The target is an ABM domain-containing protein from Acetobacteraceae, with this sequence: MFIAMNRFKVRPDSEDMFLARWLDREVSLCGVPGFVAIRFMKGDVYETYILYASETTWVSREAFDDWKQSDVFRTAHRTAGQGEMLTIERRESNGFEVLKTVSALS

The starting binder is an antibody Fv, its heavy chain (HC) and light chain (LC) each numbered sequentially: VH: QVQLQESGPGLVKPSQTLSLTCSFSGFSSSTSGLNGGWIRQPSGKGLEWLAHIDQLDRKRYNPSLKSRLTISKDTSKNQVSLKITSVTAADTAVYFCAHINFALGKLDYWGQGTLVTVSS VL: DIQMTQSTSSLSASVGDRVTITCRASQSINNYLNWYQQKPGKAVKLLIYYADELESGVPSRFSGSGSGTDYTLTISSLQQEDFATYFCQQGYTFEFTFGQGTKLEIK

This is the structural model for those sequences.
């Protein structure tokens, strides 16, 4: 299982626009092979920014890499490049292999 | 595919409240939430944005009309509604509803429009 | 607010012509510029979004270009069904504004 994370340092005066634009982005992950789930999350509020993150869960790193090389990915990201004015810096992106999961209900 | 249909009174007397409803159909899981807006067009004139509501229920109004406008939605019925109070002849127009993609600020699906005439 | 100006209110053209419609914003709108086609009694259709992206199902004879404040819609070979009114719209702010429209008529 593989988790891809993006972190966004959103300008406080741009939060309303950031949320509206992000929630409507044409990133259709339904039907993409190996896609499991996506979470969009609000983090802590700081003096100069508000932290937001997306967490995308995949069955494997290979599934994630295949998606990143797909036409679906290229099309969705062609129009996304103009969002830098809503954040104080470029988004931070990291990938993680899941080594252990502990669940409260199992 | 998403389809929109406006419903309205056709004729409204001055000083009354104009109520409009937009019904969405063909809504799918790949379509962002019930994001709707209203645009009007007086005869032979341009398009004027009135109001919209997003999937977090945040409402935005044309500043020149804000005191007279109320937008709302009913997610269980897939409907977005607009009220305009204290109407005058200047409010005579074709009223369109539209689905909005806020990521790109585009109105990707429109209804056919409904004519509203304000006359004594 | 951001004013959108279409300097030409009407154009006459023949089938097969190349047609260009221009739109100017009162400030830079960072390619958040969309084009629409309107015919009487019909739903308005989105043609071009984000300055130059073709909406799904729109014929490839339609194209958009421009940046900053100046944008252009081009129809490369006019068809009979293309006689309509065309509007530009900015989506840079969520207080959407439209150009006045350009009516394309049969010569």
């Amino acid at each position: 299982m593989f988790i891809a994370m993006n972190r966004f340092k959103v300008r406080p005066d741009s939060e309303d626009m950031f949320l509206a634009r992000w929630l409507d982005r044409e990133v259709s992950l339904c039907g993409v092979p190996g896609f499991v789930a996506i979470r969009f999350m609000k983090g802590d509020v700081y003096e100069t920014y508000i932290l937001y993150a997306s967490e995308t869960t995949w069955v494997s790193r290979e599934a994630f890499d295949d998606w990143k090389q797909s036409d679906v990915f290229r099309t969705a990201h062609r129009t996304a490049g103009q969002g830098e004015m809503l954040t104080i810096e470029r988004r931070e992106s990291n990938g993680f292999e899941v080594l252990k999961t502990v669940s409260a209900l199992s | 595919q998403v389809q929109l249909q406006e419903s309205g009174p056709g004729l409204v007397k001055p000083s009354q409240t104009l109520s409009l409803t937009c019904s969405f159909s063909g809504f799918s899981s790949s379509t962002s939430g019930l994001n709707g807006g209203w645009i009007r067009q007086p005869s032979g004139k341009g398009l004027e944005w009135l109001a919209h509501i997003d999937q977090l229920d945040r409402k935005r109004y044309n500043p020149s009309l804000k005191s007279r406008l109320t937008i709302s939605k009913d997610t269980s019925k897939n409907q977005v509604s607009l009220k305009i109070t204290s109407v005058t002849a200047a409010d005579t127009a074709v009223y369109f509803c539209a689905h909005i993609n806020f990521a790109l600020g585009k109105l990707d699906y429109w209804g056919q429009g409904t004519l509203v005439t304000v006359s004594s | 607010d951001i004013q959108m100006t279409q300097s030409t209110s009407s154009l006459s053209a023949s089938v097969g012509d190349r047609v260009t419609i221009t739109c100017r914003a009162s400030q830079s709108i960072n390619n958040y510029l969309n084009w629409y086609q309107q015919k009487p009694g019909k739903a308005v259709k989105l043609l071009i979004y984000y300055a130059d992206e073709l909406e799904s199902g729109v014929p490839s004879r339609f194209s958009g270009s421009g940046s900053g404040t100046d944008y252009t819609l081009t129809i490369s070979s006019l068809q009979q069904e293309d006689f309509a009114t065309y509007f530009c719209q900015q989506g840079y702010t969520f207080e959407f504004t439209f150009g006045q429209g350009t009516k394309l008529e049969i010569k």

Every complex here is a computed model, so every binding outcome is a prediction rather than a measurement.

We begin with HC Gln55His. In the starting design, our baseline, this glutamine lies against the target's Leu23 and hydrogen-bonds to that residue's backbone and to target Asp24. Predicted affinity holds about level. The histidine keeps the packing and gives up both hydrogen bonds, which suggests that they contribute little. We keep the glutamine.

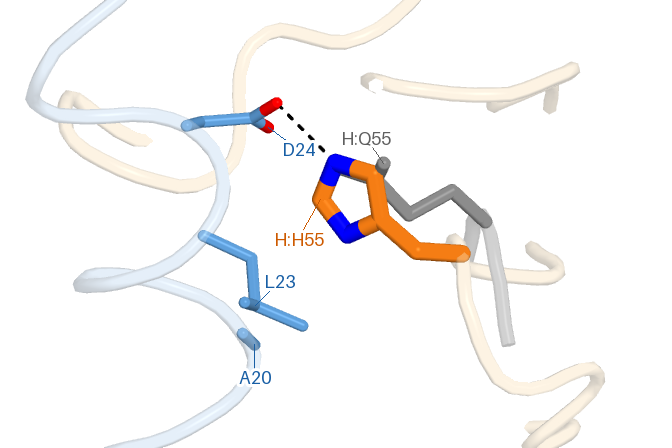
HC Gln55His beside target Ala20, Leu23 and Asp24, with the old side chain gray, the new one orange and the target's residues blue. Dashes in these pictures mark polar contacts in a single prediction; only those that persist from model to model count as bonds in the text.

Next comes HC Asn101His/LC Tyr50Leu. The asparagine hydrogen-bonds to the backbone of target Asp24, and the tyrosine rests on target Thr79. The pair is predicted to impair binding. The model cannot place this binder with confidence, so we have no new contacts to read and cannot blame either substitution alone. The baseline stands.

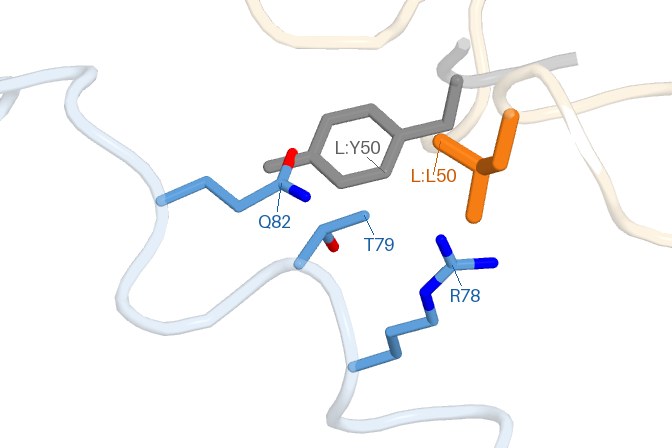
LC Tyr50Leu with target Arg78, Thr79 and Gln82.

LC Gly91Arg/Phe94Tyr changes two positions in CDR-L3. The glycine's backbone hydrogen-bonds to target Arg21, while the phenylalanine covers target Met17, Ala20 and Arg21. Predicted affinity falls sharply, and we take neither substitution. No reliable pose emerges. An arginine might crowd and repel target Arg21, or the added hydroxyl might fit poorly against the helix.

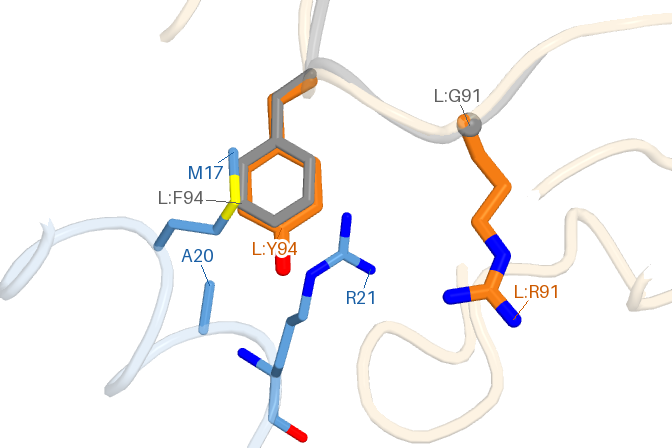
LC Gly91Arg/Phe94Tyr laid onto the baseline pose, with target Met17, Ala20 and Arg21.

Now consider HC Ala103Asp/LC Tyr32Trp. The alanine nestles against target Arg21, Asp24 and Arg25, with a backbone hydrogen bond to Arg21, and the tyrosine leans on that same arginine. The result is a large predicted loss, so the baseline stays. With the pose uncertain, we can only infer a cause: a carboxylate beside target Asp24 could be repelled, and an indole may be too bulky beside target Arg21.

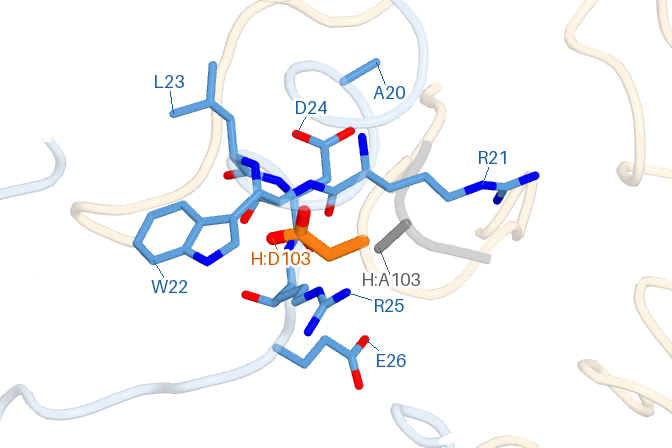
HC Ala103Asp laid onto the baseline pose, with target residues Ala20 through Glu26.

LC Asn30Gln lengthens a CDR-L1 side chain that only grazes target Met85. The substitution is predicted to be harmless, but brings no gain and is set aside. The glutamine brushes target Gln82, Gly83 and Glu84, probably too lightly to matter.

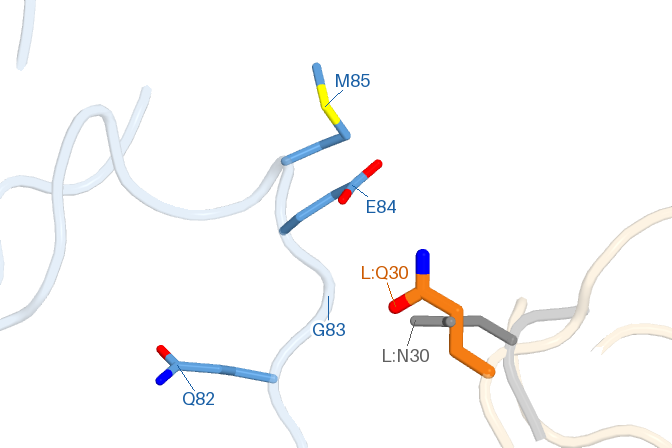
LC Asn30Gln with target Gln82, Gly83, Glu84 and Met85.

In LC Tyr32Arg/Phe94Tyr, both original rings touch target Arg21, and the phenylalanine also meets target Met17 and Ala20. This design is predicted to be very harmful, and we drop it. There is no trustworthy pose, though setting one arginine against another is a plausible problem. Notice that both designs containing LC Phe94Tyr fare badly, but neither separates it from a newly introduced arginine.

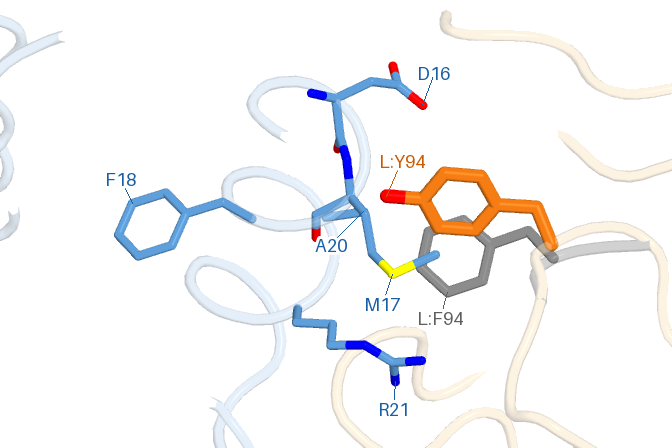
LC Phe94Tyr laid onto the baseline pose, with target Asp16, Met17, Phe18, Ala20 and Arg21.

LC Asn30Leu puts a hydrophobic side chain in place of the asparagine that skims target Met85. Predicted binding is essentially unchanged. The leucine just reaches target Gln82, while elsewhere LC Tyr50 picks up target Arg78 and LC Glu53 leaves target Thr79. This position seems tolerant of both polar and nonpolar residues, and the asparagine stays.

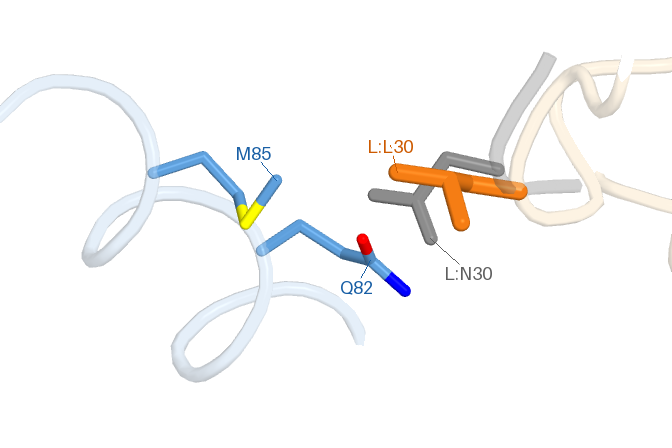
LC Asn30Leu with target Gln82 and Met85.

HC Asn101Leu/Phe102Trp takes us into CDR-H3. The asparagine bonds to the backbone of target Asp24. The phenylalanine sits against target Ala20 and Asp24, and its backbone hydrogen-bonds to target Arg21 and Asp24. We see neither a predicted gain nor a loss, and keep the baseline. The leucine now packs against target Asp24, and the tryptophan preserves the phenylalanine's contacts, although HC Ala103 loses its hydrogen bond to target Arg21 and some light-chain packing shifts. New packing may offset the lost bonds.

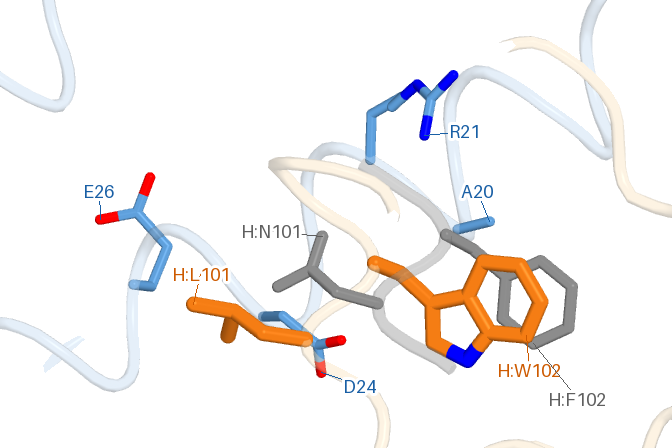
HC Asn101Leu/Phe102Trp with target Ala20, Arg21, Asp24 and Glu26.

LC Glu53Trp replaces a CDR-L2 glutamate that forms a salt bridge with target Arg78 and touches target Thr79. Predicted affinity hardly moves, so the glutamate remains. The tryptophan lies against target Arg78, and HC Asn101 gains a hydrogen bond to target Glu26. Aromatic rings pair well with arginine, which may make up for the missing salt bridge.

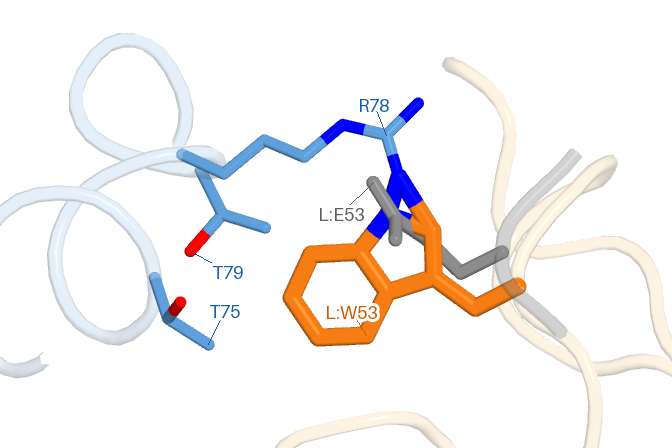
LC Glu53Trp with target Thr75, Arg78 and Thr79.

Now take HC Arg60His/LC Tyr92Phe. The arginine, in CDR-H2, makes a salt bridge with target Asp16. The tyrosine contacts target Met85 and hydrogen-bonds through its backbone to target Arg21. Predicted affinity rises, and this design becomes the baseline. The histidine has no stable target contact, and the phenylalanine retains only the backbone bond. LC Phe94 gains packing against target Asp16, but other contacts disappear, including the bond from HC Ala103 to target Arg21. The contacts do not explain the gain, and this design alone cannot assign the credit.

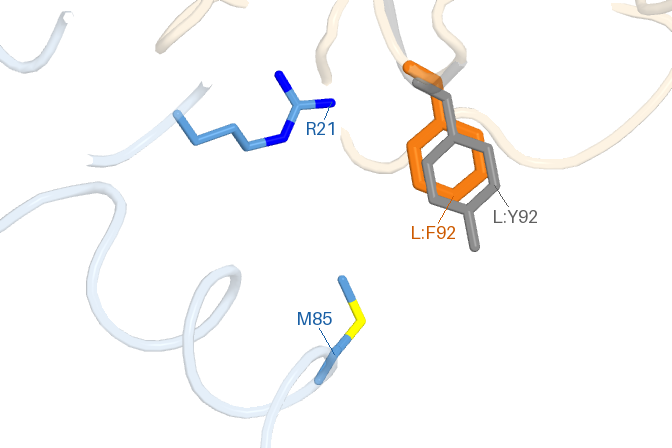
LC Tyr92Phe with target Arg21 and Met85.

On that baseline, LC Phe94Leu replaces a ring that spans target Asp16, Met17 and Ala20. The change is predicted to be neutral and is not carried forward. The leucine still reaches target Asp16 and Met17, while HC Ala103 gains a backbone hydrogen bond with target Ala20 and HC Phe102 stops packing against target Asp24. A smaller hydrophobic side chain seems sufficient here.

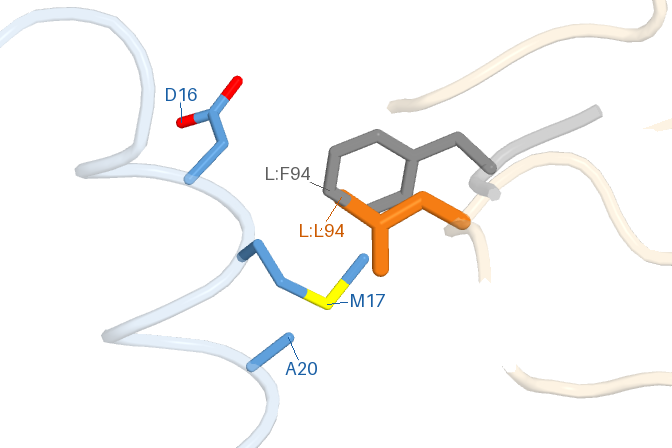
LC Phe94Leu with target Asp16, Met17 and Ala20.

LC Tyr32Glu/Tyr50Asp exchanges two rings for acids. In the baseline, LC Tyr32 lies against target Arg21 and Gln82, and LC Tyr50 rests on target Thr79 and hydrogen-bonds to target Gln82. The outcome is a predicted loss, and both tyrosines stay. The binder adopts a different pose, in which the glutamate forms a salt bridge with target Arg78 and the aspartate finds no lasting partner. Apparently the new charge pair cannot replace what the rings provide.

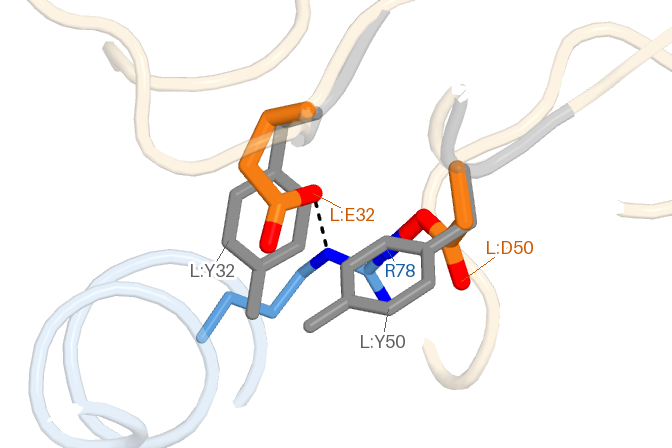
LC Tyr32Glu/Tyr50Asp with target Arg78, the old binder laid onto the new pose.

HC Ser32Asn alters a CDR-H1 serine in faint contact with target Asp24. Predicted affinity stays where it is, as does the baseline. The asparagine makes the same glancing contact, so it probably has little to add.

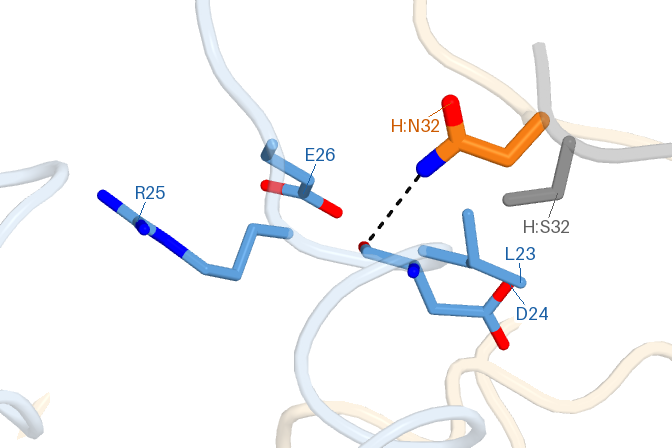
HC Ser32Asn with target Leu23, Asp24, Arg25 and Glu26.

HC Leu104Phe changes a CDR-H3 leucine that only brushes target Arg21 and Thr79. It is predicted to improve binding, and we carry it forward. The ring settles against target Thr75 and Thr79, plausibly covering surface that the leucine cannot. Its neighbors adjust too: LC Tyr32 gains a hydrogen bond to target Arg21 and contact with target Thr79, and HC Asn101 packs against target Asp24, while HC Gln55, HC Phe102 and HC Ala103 give up some contact.

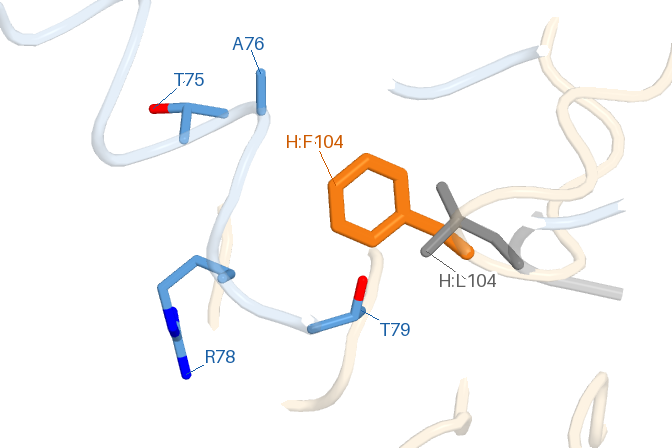
HC Leu104Phe with target Thr75, Ala76, Arg78 and Thr79.

HC Phe104Tyr adds a hydroxyl to that ring, which lies on target Thr75 and Thr79. This brings a predicted gain and a new baseline. The tyrosine packs only against target Thr79 and shows no new hydrogen bond, so the contacts leave the gain unexplained. Perhaps a ring with a polar tip better suits this threonine-lined surface.

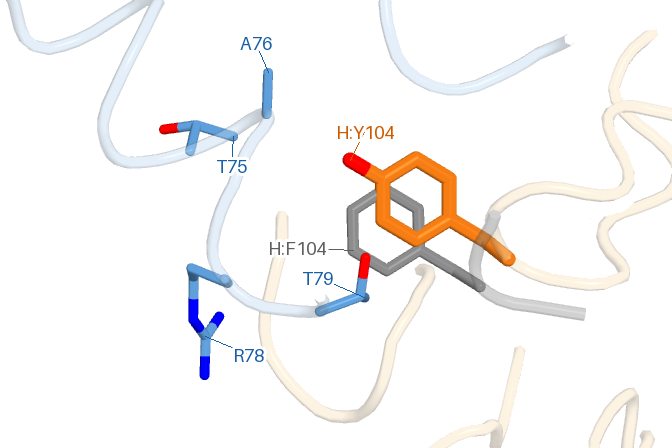
HC Phe104Tyr with target Thr75, Ala76, Arg78 and Thr79.

HC Ser29Tyr/Ala103Phe introduces two rings. The serine has no consistent target contact, and the alanine sits against target Asp24. Predicted affinity falls, and the baseline holds. The new tyrosine finds no partner, while the phenylalanine reaches target Arg21, Asp24, Arg25 and Thr79. However, HC Asn101 and HC Tyr104 lose their packing, and LC Asn30 loses a hydrogen bond it has in the baseline to target Gln82. The phenylalanine may win its contacts by displacing its neighbors, although it is not tested alone.

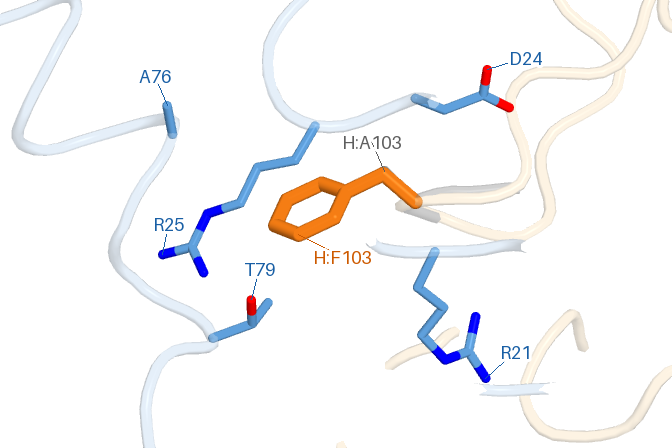
HC Ala103Phe with target Arg21, Asp24, Arg25, Ala76 and Thr79.

LC Phe92Tyr restores the starting residue at a position whose backbone hydrogen-bonds to target Arg21. The reversal is predicted to be harmless, with no gain, so the phenylalanine stays. The backbone bond persists, though LC Asn30 and LC Tyr32 lose contacts with target Gln82. Since either ring serves here, HC Arg60His is the likelier source of the earlier paired gain, with the caveat that the background now differs.

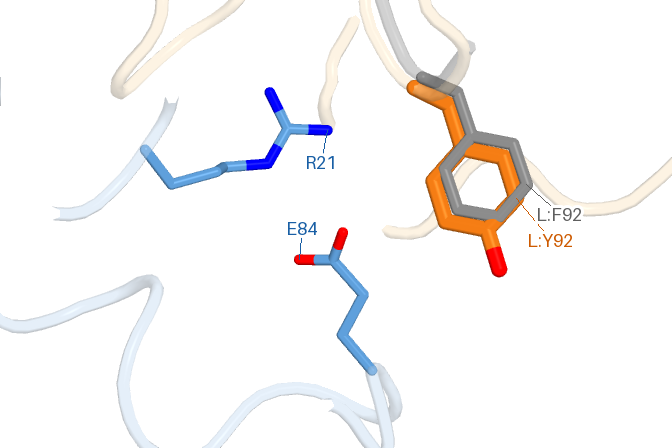
LC Phe92Tyr with target Arg21 and Glu84.

HC Thr31Ile replaces a CDR-H1 threonine that just reaches target Val27. Predicted binding is about the same, and we keep the threonine. The isoleucine makes no persistent contact, which suggests that this position lies at the margin of the interface.

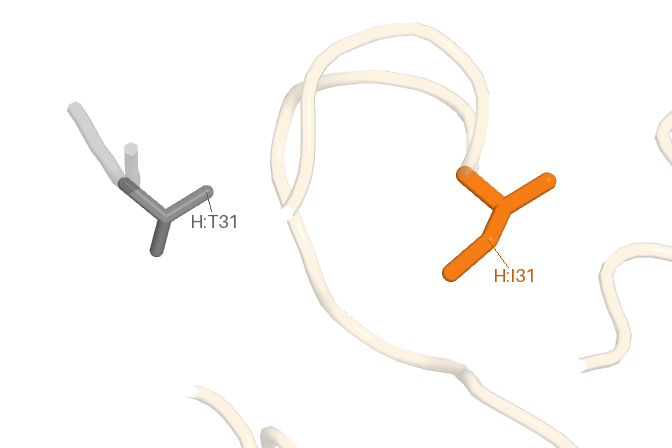
HC Thr31Ile, with the old binder laid onto the new pose and no target residue near enough to draw.

The best design overall therefore carries HC Arg60His/HC Leu104Tyr/LC Tyr92Phe, and its predicted affinity is far above that of the start. Its sequence is: VH: QVQLQESGPGLVKPSQTLSLTCSFSGFSSSTSGLNGGWIRQPSGKGLEWLAHIDQLDRKHYNPSLKSRLTISKDTSKNQVSLKITSVTAADTAVYFCAHINFAYGKLDYWGQGTLVTVSS VL: DIQMTQSTSSLSASVGDRVTITCRASQSINNYLNWYQQKPGKAVKLLIYYADELESGVPSRFSGSGSGTDYTLTISSLQQEDFATYFCQQGFTFEFTFGQGTKLEIK

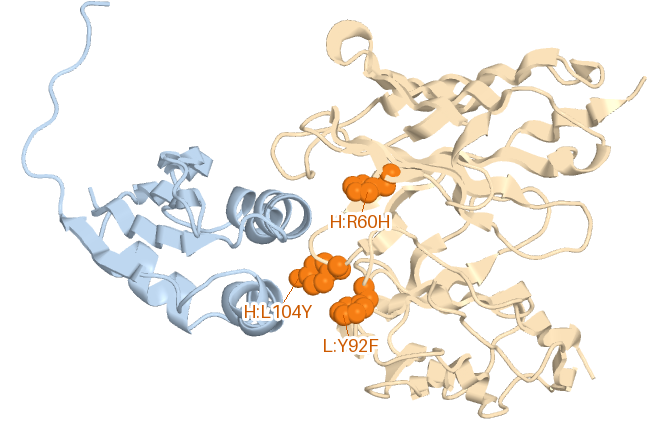
The whole final complex, with the target pale blue, the binder pale orange and the side chains that differ from the start as orange spheres.

So what does this target want? The predictions favor a binder that engages two helical stretches. On the first, target Arg21 is held by LC Tyr32 and the backbones of HC Phe102, LC Gly91 and LC Phe92. Target Asp24 takes hydrogen bonds from HC Asn35 and HC Gln55, the latter apparently dispensable, and packs against HC Asn101 and the small HC Ala103. HC Arg58 supplies a positive charge for target Asp16, and HC Leu56 covers target Leu23. A hydrophobic residue, phenylalanine or leucine, suits LC position 94 over target Met17.

On the second stretch, the predictions favor an aromatic ring at HC position 104 against target Thr79, with tyrosine the best of those tried. LC Tyr50 packs alongside it, and LC Asp52 and LC Glu53 pair with target Arg78. Individual salt bridges seem negotiable: tryptophan can stand in for LC Glu53, and the best design does without the bridge from HC Arg60.

The predictions disfavor designs that put new arginines beside target Arg21, place an acid or a large ring at HC position 103, or strip the rings from LC positions 32 and 50. Each of those warnings comes from paired substitutions, so individual blame is uncertain. Taken together, the models favor preserving the close fit around target Arg21 and Asp24 while adding aromatic contact near target Thr79.